The target is a DUF4426 domain-containing protein from Pseudomonadota, and the sequence used may represent a single domain of it. Its binding site spans a face of β-strands, a neighbouring helix and the loops around them. The binder is a 65-residue miniprotein with three helices. None of these designs has been made or tested, so structures and outcomes alike are predictions.

Target sequence: MSTSIRTVCMTLAVLGLMSGCGGPGPGSAPPAGSPPTAAEPAGAASKDFGDYVVHFSALSTDQLTPEVARTYGITRSRNRALLNVSVLKKAEGTLGKPVTARVTALVANDTGQVKDSTVREIREGEAVYYIADYAVSNGETLVFNVEVVPEGATAALPLRFTQTFYGE

Starting binder: DEPFDFTREEARYIFFMLALGPREEYEEYQRALRAARSPEERRRVRKAFAAKARAFYEEFKRQLQ

The predicted pose of the binder on its target:
């Protein structure tokens, strides 16, 4: 009867915390003076901001097919990383509607060295992409701080994620 | 480098899938490319992925109408 049922539930709650801690609620721009944006979990490819979903990825450019890389003017290399961001406005019953946005990226490695690049917009059919590429070395971890202001919106949608690259 | 026979449209579909598709699909595709043992097998893997990407894009486009 000392029935560790409640203790077992507490243990399960700890396990649930590891697995059931949902992401933060729908994002709005943090107030001025807020703590820095927490990095998204490893493997994340999108973040829900309520009215918008932002899709993001970073990958070595040698993972692109030569035709894809040529089409979008990307140099394939194990020593280059591609950032890709896409902004969808939620629309009921759909995957979302692509929208244009002001997208800025501040990218640095884990020692704080800033990586220089230019974010450019690609419009292709219905799709809108924001891409940039960065030089990377073998084993280098990049921290991507991305800020998205969708067309017609006033609030910034901040996201932060990391990726390690294995070059030559 | 073996020649690729992707059209510009197929390249567009592939990049759309990379950008907006399930991450697992792209990772599985990359794994299949690395496992391929001949140029013919790599071509089949590439064309199968292009077909998936086209289907994904066409469904997305249909939803916007």
């Amino acid at each position: 009867m000392s029935t560790s049922i409640r203790t077992v539930c507490m243990t399960l709650a700890v396990l649930g915390l590891m697995s059931g801690c949902g992401g933060p609620g729908p994002g709005s721009a943090p107030p001025a003076g807020s703590p820095p944006t927490a990095a998204e979990p490893a493997g994340a490819a999108s973040k829900d901001f309520g009215d918008y979903v932002v899709h993001f990825s970073a990958l070595s450019t040698d993972q692109l097919t030569p035709e894809v890389a040529r089409t979008y003017g990307i140099t394939r290399s194990r020593n280059r990383a591609l950032l890709n961001v896409s902004v969808l406005k939620k629309a009921e019953g759909t995957l979302g509607k692509p929208v244009t946005a002001r997208v800025t990226a501040l990218v640095a490695n884990d020692t704080g060295q800033v990586k220089d690049s230019t974010v450019r917009e690609i419009r292709e059919g219905e799709a809108v992409y924001y891409i940039a590429d960065y030089a990377v070395s073998n084993g280098e971890t990049l921290v991507f701080n991305v800020e998205v202001v969708p067309e017609g919106a006033t609030a910034a949608l901040p996201l932060r994620f990391t990726q390690t690259f294995y070059g030559e | 480098d073996e020649p690729f026979d992707f059209t510009r449209e197929e390249a567009r579909y592939i990049f759309f899938m990379l950008a907006l598709g399930p991450r697992e699909e792209y990772e599985e595709y990359q794994r299949a490319l690395r496992a391929a043992r001949s140029p013919e097998e790599r071509r089949r893997v590439r064309k199968a992925f292009a077909a998936k990407a086209r289907a994904f894009y066409e469904e997305f486009k249909r939803q916007l109408q």

At the start, the binder's first helix lies across the target's helix and strands. Its second helix reaches target Gly43 and Gln63, and its third meets the target loops carrying Leu95 and Glu126. Each variant makes one replacement in the incumbent, the best binder so far, and is compared with it.

## Variant 1: Tyr26→Phe

The predicted outcome of Tyr26→Phe for engagement of the target is essentially no change. Tyr26, in the binder's second helix, hydrogen-bonds to the backbone of target Gln63. Phenylalanine lacks the hydroxyl and keeps no regular contact, which suggests that this bond contributes little. The incumbent keeps tyrosine.

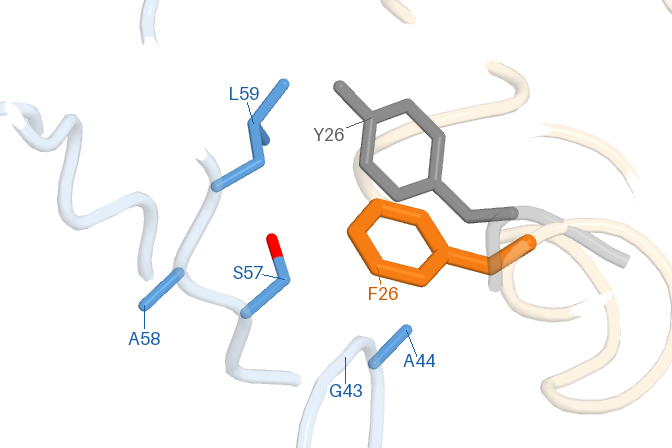
Tyr26→Phe, with the old binder laid onto the new pose, showing the old side chain in gray, the new one in orange and target residues including Ser57, Ala58 and Leu59 in blue. Throughout, dashed lines are the polar contacts of just the one model drawn; the text goes by what most predictions agree on, which may be fewer bonds.

## Variant 2: Tyr26→Trp

With Tyr26→Trp introduced, the predicted affinity for the target rises. Where tyrosine offers only a bond to the target backbone, tryptophan rests against target Leu59 and Gln63 and hydrogen-bonds to the latter. The broader ring probably buries enough surface to outweigh a backbone hydrogen bond lost between binder Phe16 and target Tyr129. This variant becomes the incumbent.

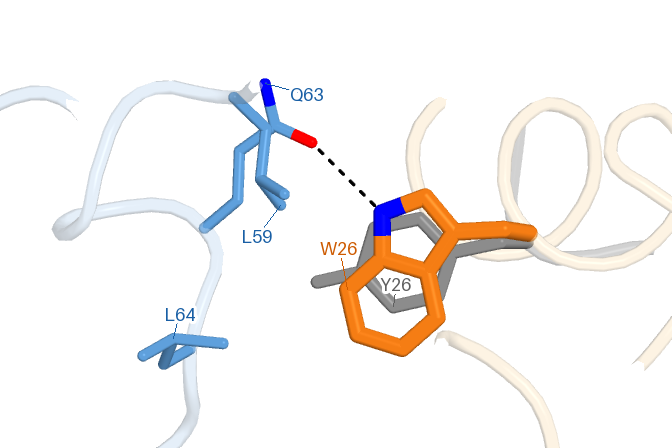
Tyr26→Trp beside target Leu59, Gln63 and Leu64.

## Variant 3: Ala19→Asp

Ala19→Asp is expected to weaken the complex severely. Ala19, in the binder's first helix, sits against target Tyr129. Aspartate instead hydrogen-bonds to target Asn84 and Ser86, but the binder shifts, and its Leu20, Arg23 and Phe56 lose touch with target Ser86, Ala45 and Leu95, respectively. The new bonds likely cannot repay the cost of stripping water from a carboxylate and fitting it where a methyl group sat. Alanine stays.

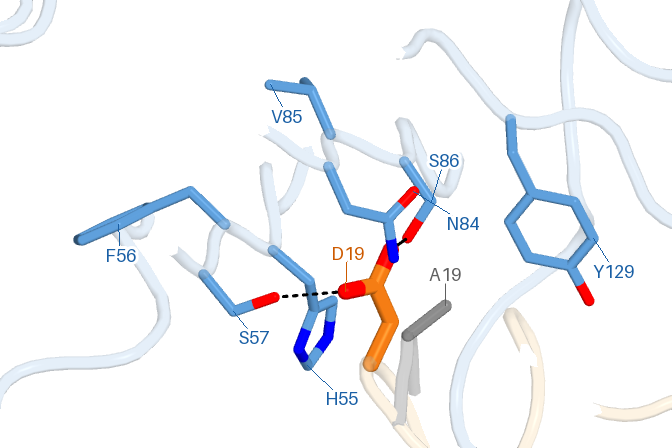
Ala19→Asp with target strand residues including Asn84, Ser86 and Tyr129.

## Variant 4: Phe4→Glu

With Phe4→Glu, modelled binding holds steady. Phe4, in the binder's N-terminal loop, only grazes target Glu67, and glutamate finds no lasting partner. Binder Trp26 also loses its packing against target Gln63. In this incumbent, position 4 seems too loosely engaged for the new charge to matter, and the replacement is not carried forward.

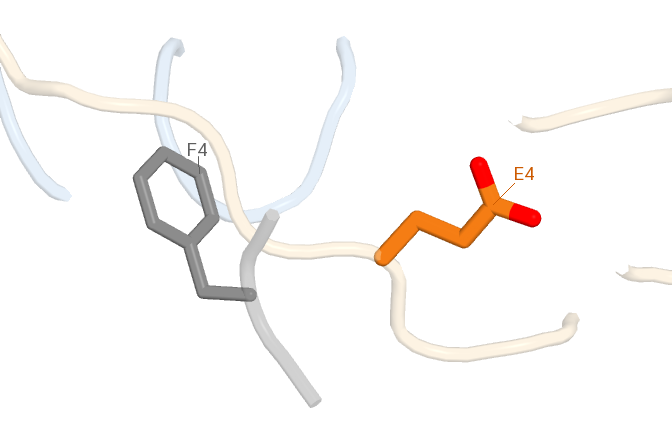
Phe4→Glu, with the old binder laid onto the new pose and no target residue near enough to draw.

## Variant 5: Phe60→Lys

Given Phe60→Lys, binding is expected to be greatly diminished. Phe60, in the binder's third helix, nestles against target Leu95, Pro98 and Glu126, bridging two loops. The lysine variant cannot be placed reliably on the target, so its contacts are unknown. A flexible, charged chain is presumably a poor substitute for a flat ring on this largely nonpolar patch. The incumbent keeps Phe60.

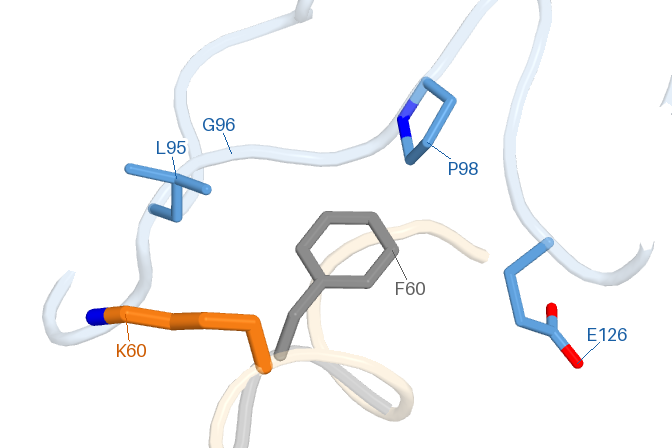
Phe60→Lys laid onto the earlier design's pose, with target Leu95, Gly96, Pro98 and Glu126.

## Variant 6: Phe15→Trp

Following Phe15→Trp, the binder is predicted to hold the target more weakly. Phe15, in the binder's first helix, occupies a pocket formed by target Val68, Tyr72, Leu82, Asn84 and Tyr129. Tryptophan adds target Leu64 and Ile131 but gives up Tyr72, and binder Ile14 comes away from target Val68. The larger ring may fit the pocket less well even though it reaches farther. Phenylalanine stays.

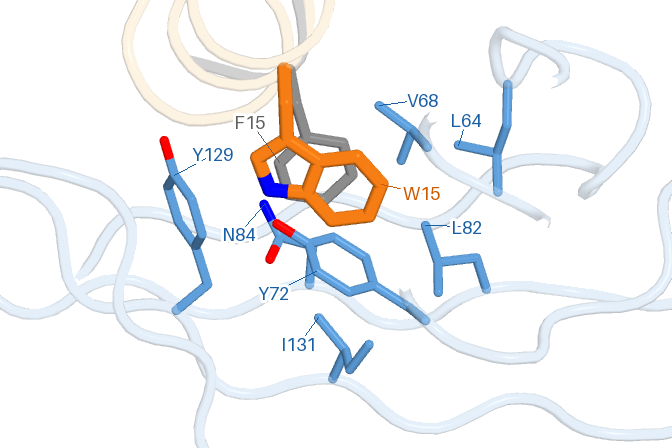
Phe15→Trp among target Leu64, Val68, Tyr72, Leu82, Asn84, Tyr129 and Ile131.

## Variant 7: Phe15→Glu

The computed outcome of Phe15→Glu for engagement of the target is a large loss. The ring that lies between target Val68, Tyr72, Leu82 and Tyr129 is gone, and no dependable bound arrangement emerges. Glutamate would probably leave this mostly hydrophobic pocket underfilled while burying an unpaired charge in it. The incumbent stands.

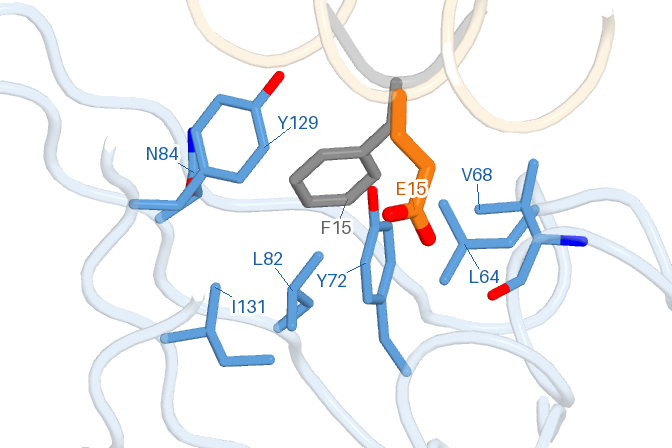
Phe15→Glu laid onto the earlier design's pose, with target residues including Val68, Tyr72, Leu82 and Tyr129.

## Variant 8: Trp26→Leu

With Trp26→Leu introduced, predicted affinity falls. Leucine keeps none of tryptophan's contacts with target Leu59 and Gln63, and the binder changes position. Binder Ala11 and Ile14 leave target Val68, and binder Gln30 loses its bond to the backbone of target Gln63, although binder Phe15 picks up target Leu64. Hydrophobicity alone seems insufficient here without the reach of a large ring. Trp26 is retained.

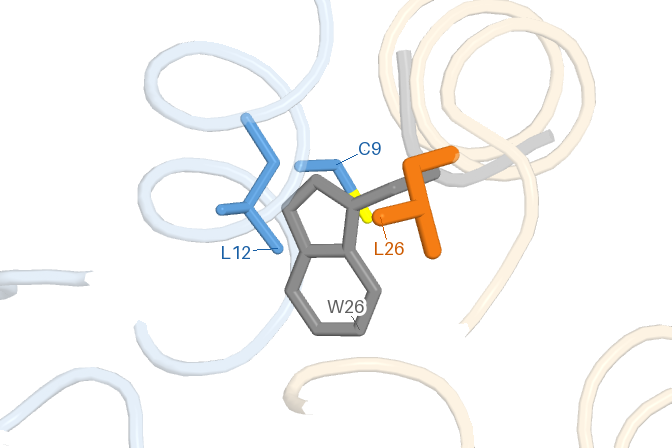
Trp26→Leu, with the old binder laid onto the new pose and target Cys9 and Leu12 drawn.

## Variant 9: Ile14→Met

Ile14→Met is expected to leave the strength of the complex about the same. In the binder's first helix, isoleucine touches target Val68, whereas methionine leans on target Thr65. One nonpolar contact appears to be traded for another of similar value. The incumbent keeps isoleucine.

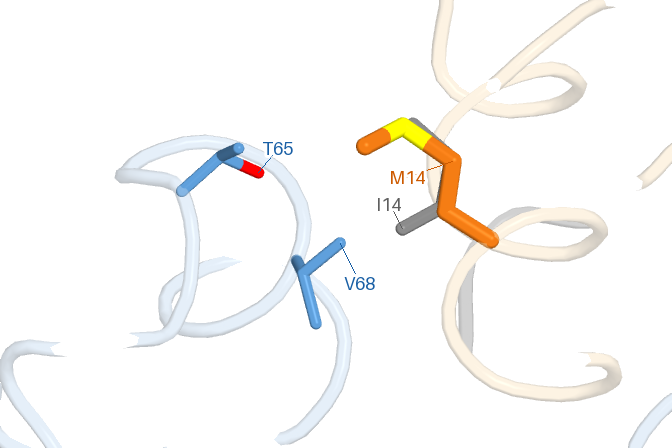
Ile14→Met beside target Thr65 and Val68.

## Variant 10: Phe4→Pro

With Phe4→Pro, predicted binding stays level. Proline gives up the ring's glancing contact with target Glu67, and binder Gln30 loses its hydrogen bond to the backbone of target Gln63. As with glutamate, the result suggests that this incumbent depends little on the side chain at position 4. Proline is not adopted.

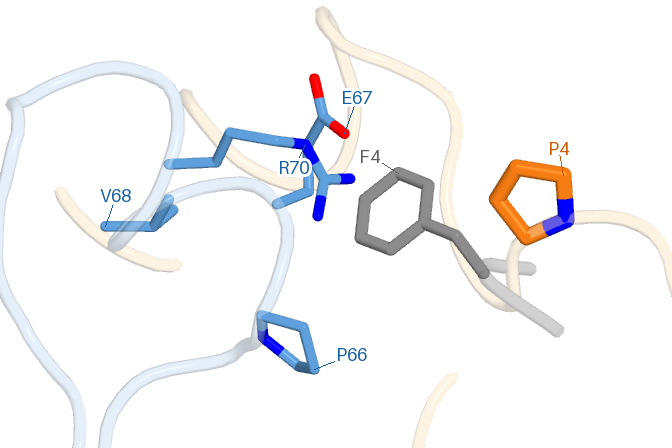
Phe4→Pro with target Pro66, Glu67, Val68 and Arg70.

## Variant 11: Leu18→Arg

Given Leu18→Arg, binding is expected to be largely unaltered. Leu18, in the binder's first helix, lies against target Leu59. Arginine preserves that contact and adds a hydrogen bond to target Gln63. Elsewhere, binder Arg8 forms a salt bridge with target Glu67, and binder Phe4 and Ala11 reach target Thr65. However, binder Ala11 and Ile14 leave target Val68, and binder Arg23 leaves target Ala45. Gains and losses may cancel, and Leu18 stays.

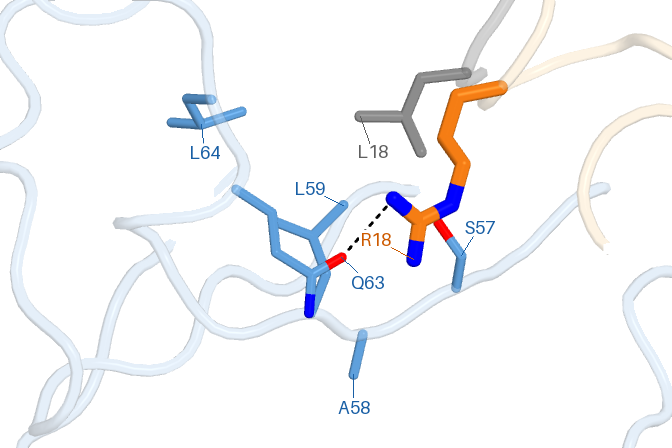
Leu18→Arg with target residues including Ser57, Leu59 and Gln63.

## Variant 12: Leu18→His

Following Leu18→His, the binder is predicted to bind about as strongly as before. Histidine also preserves the contact with target Leu59, while hydrogen-bonding to target Ser57. Binder Phe15 and Tyr57 gain packing against target Leu64 and Glu126, respectively, and binder Trp26 loses its packing against target Gln63. A new polar bond here may do little more than replace one to water. The incumbent is unchanged.

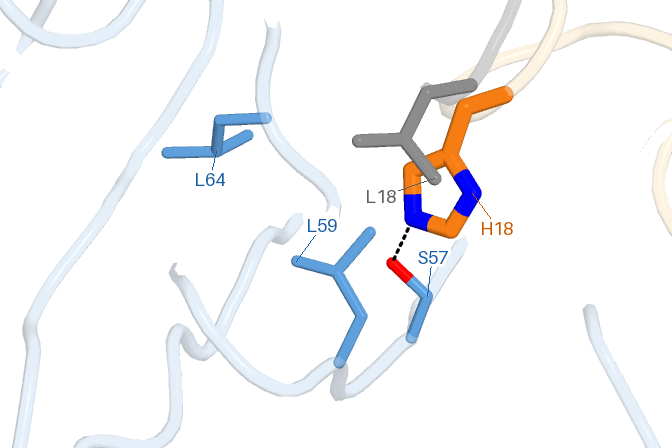
Leu18→His beside target Ser57, Leu59 and Leu64.

## Variant 13: Phe6→Leu

The predicted outcome of Phe6→Leu for engagement of the target is an improvement. In the incumbent's N-terminal loop, Phe6 touches only target Glu67. Leucine contacts both target Thr65 and Glu67, and its backbone hydrogen-bonds to Glu67, as does that of binder Asp5. Binder Glu2 now meets target Pro66 and binder Phe4 meets target Arg70, though binder Ile14 leaves target Val68. The smaller side chain plausibly lets the whole loop settle against the target helix. Leu6 joins Trp26 in the incumbent.

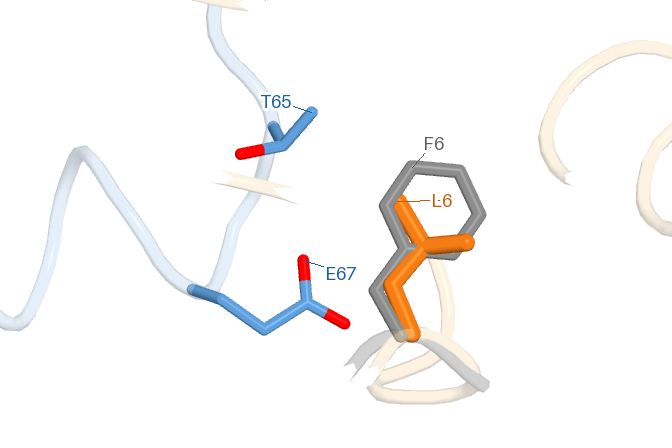
Phe6→Leu beside target Thr65 and Glu67.

## Variant 14: Ile14→Arg

With Ile14→Arg introduced, computed affinity drops. In the new incumbent, Ile14 rests on target Thr65, while arginine only brushes target Gln63 and Thr65. The binder's N-terminal loop also loosens, with its Glu2 leaving target Pro66 and its Phe4 leaving target Glu67 and Arg70. Since methionine is tolerated in the earlier incumbent, position 14 may need nonpolar character more than an exact shape. Isoleucine stays.

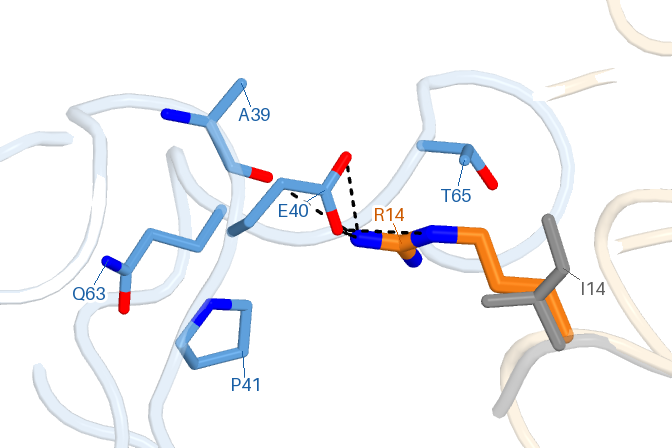
Ile14→Arg, with the old binder laid onto the new pose, near target Ala39, Glu40, Pro41, Gln63 and Thr65.

## Variant 15: Arg46→Lys

Arg46→Lys is expected to strengthen the complex. Arg46, in the binder's third helix, has no persistent partner on the target. Lysine lies against target Thr65 and Glu67 and forms a salt bridge with the latter. Binder Ile14 regains target Val68, binder Phe15 exchanges target Leu64 for Ile131, and binder Trp26 reaches target Leu64. Because the charge is the same, the benefit probably comes from how the slimmer lysine fits beside the target helix. Lys46 is carried forward.

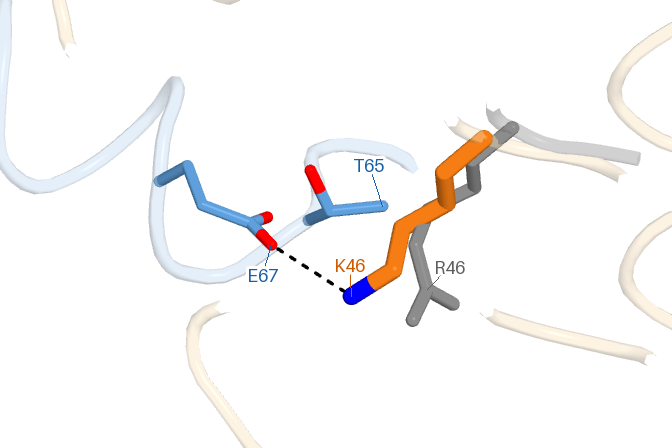
Arg46→Lys with target Thr65 and Glu67.

## Variant 16: Tyr57→Arg

With Tyr57→Arg, modelled binding holds steady. Tyr57, in the binder's third helix, lies against target Glu126 and hydrogen-bonds to its backbone. Arginine bonds to the backbone of target Glu124 and forms salt bridges with both glutamates, while binder Gln30 loses packing against target Gln63. The ion pairs may only offset the lost ring contact and their own cost in desolvation. The incumbent keeps tyrosine.

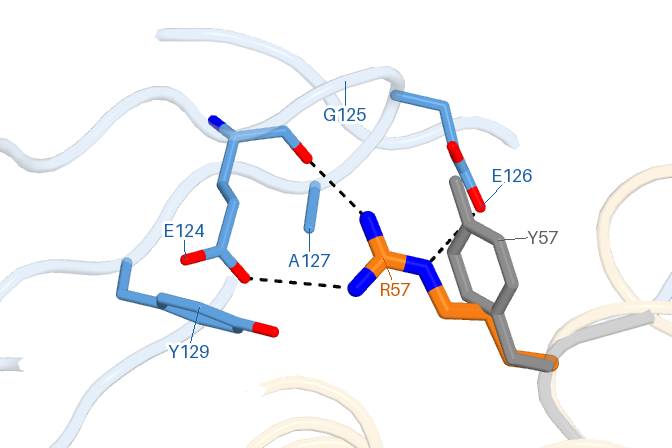
Tyr57→Arg with target residues including Glu124, Glu126 and Tyr129.

## Variant 17: Phe4→Tyr

Given Phe4→Tyr, binding is expected to be essentially unaltered. Binder Phe4 by now lies against target Pro66, Glu67 and Arg70, and tyrosine does the same. Its hydroxyl gains no hydrogen bond to the target, so the two rings appear interchangeable. Phenylalanine stays.

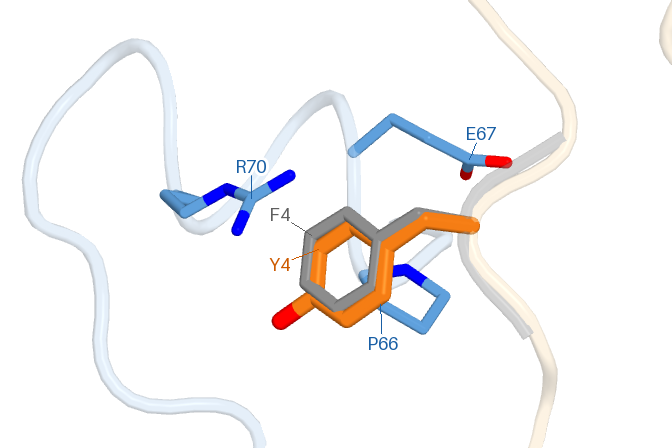
Phe4→Tyr beside target Pro66, Glu67 and Arg70.

## The final design

The best design in the series carries Phe6→Leu/Tyr26→Trp/Arg46→Lys. It is predicted to bind far better than the starting binder, and its interface is modelled with confidence.

Final binder: DEPFDLTREEARYIFFMLALGPREEWEEYQRALRAARSPEERRRVKKAFAAKARAFYEEFKRQLQ

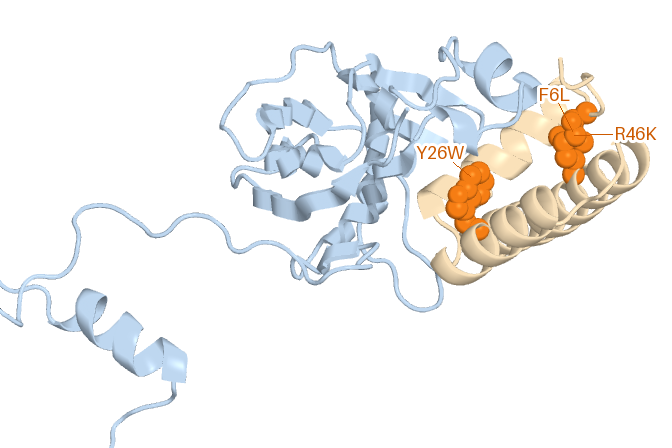
The whole final complex, with the target in pale blue, the binder in pale orange and the side chains that differ from the start as orange spheres.

## What this target wants

The predictions favor a binder anchored by two phenylalanines. Binder Phe15 fills the pocket between the target's helix and strands, and binder Phe60 covers target Leu95 and Pro98. They also favor a small, uncharged residue at binder position 19, against target Tyr129, and a broad aromatic ring at position 26, where tryptophan reaches target Leu59 and Leu64.

Around target Thr65 and Glu67, the preferred binder residues are leucine at 6, lysine at 46 and a nonpolar side chain at 14. Binder positions 4, 18 and 57 accept the alternatives tried, although the nonaromatic ones at 4 are assessed only before Leu6 is present. Binder Arg12, Leu20 and Arg23 also contact the target, but are never varied, so their needs remain open.

The predictions argue against charge at binder positions 15, 19 and 60, where the charged replacements bring the largest losses. They also disfavor arginine at 14, a bulkier ring at 15 and leucine at 26. Added hydrogen bonds or salt bridges do not by themselves raise predicted affinity, as positions 18, 19 and 57 show. Each favored replacement pairs its polar contact with additional packing against the target.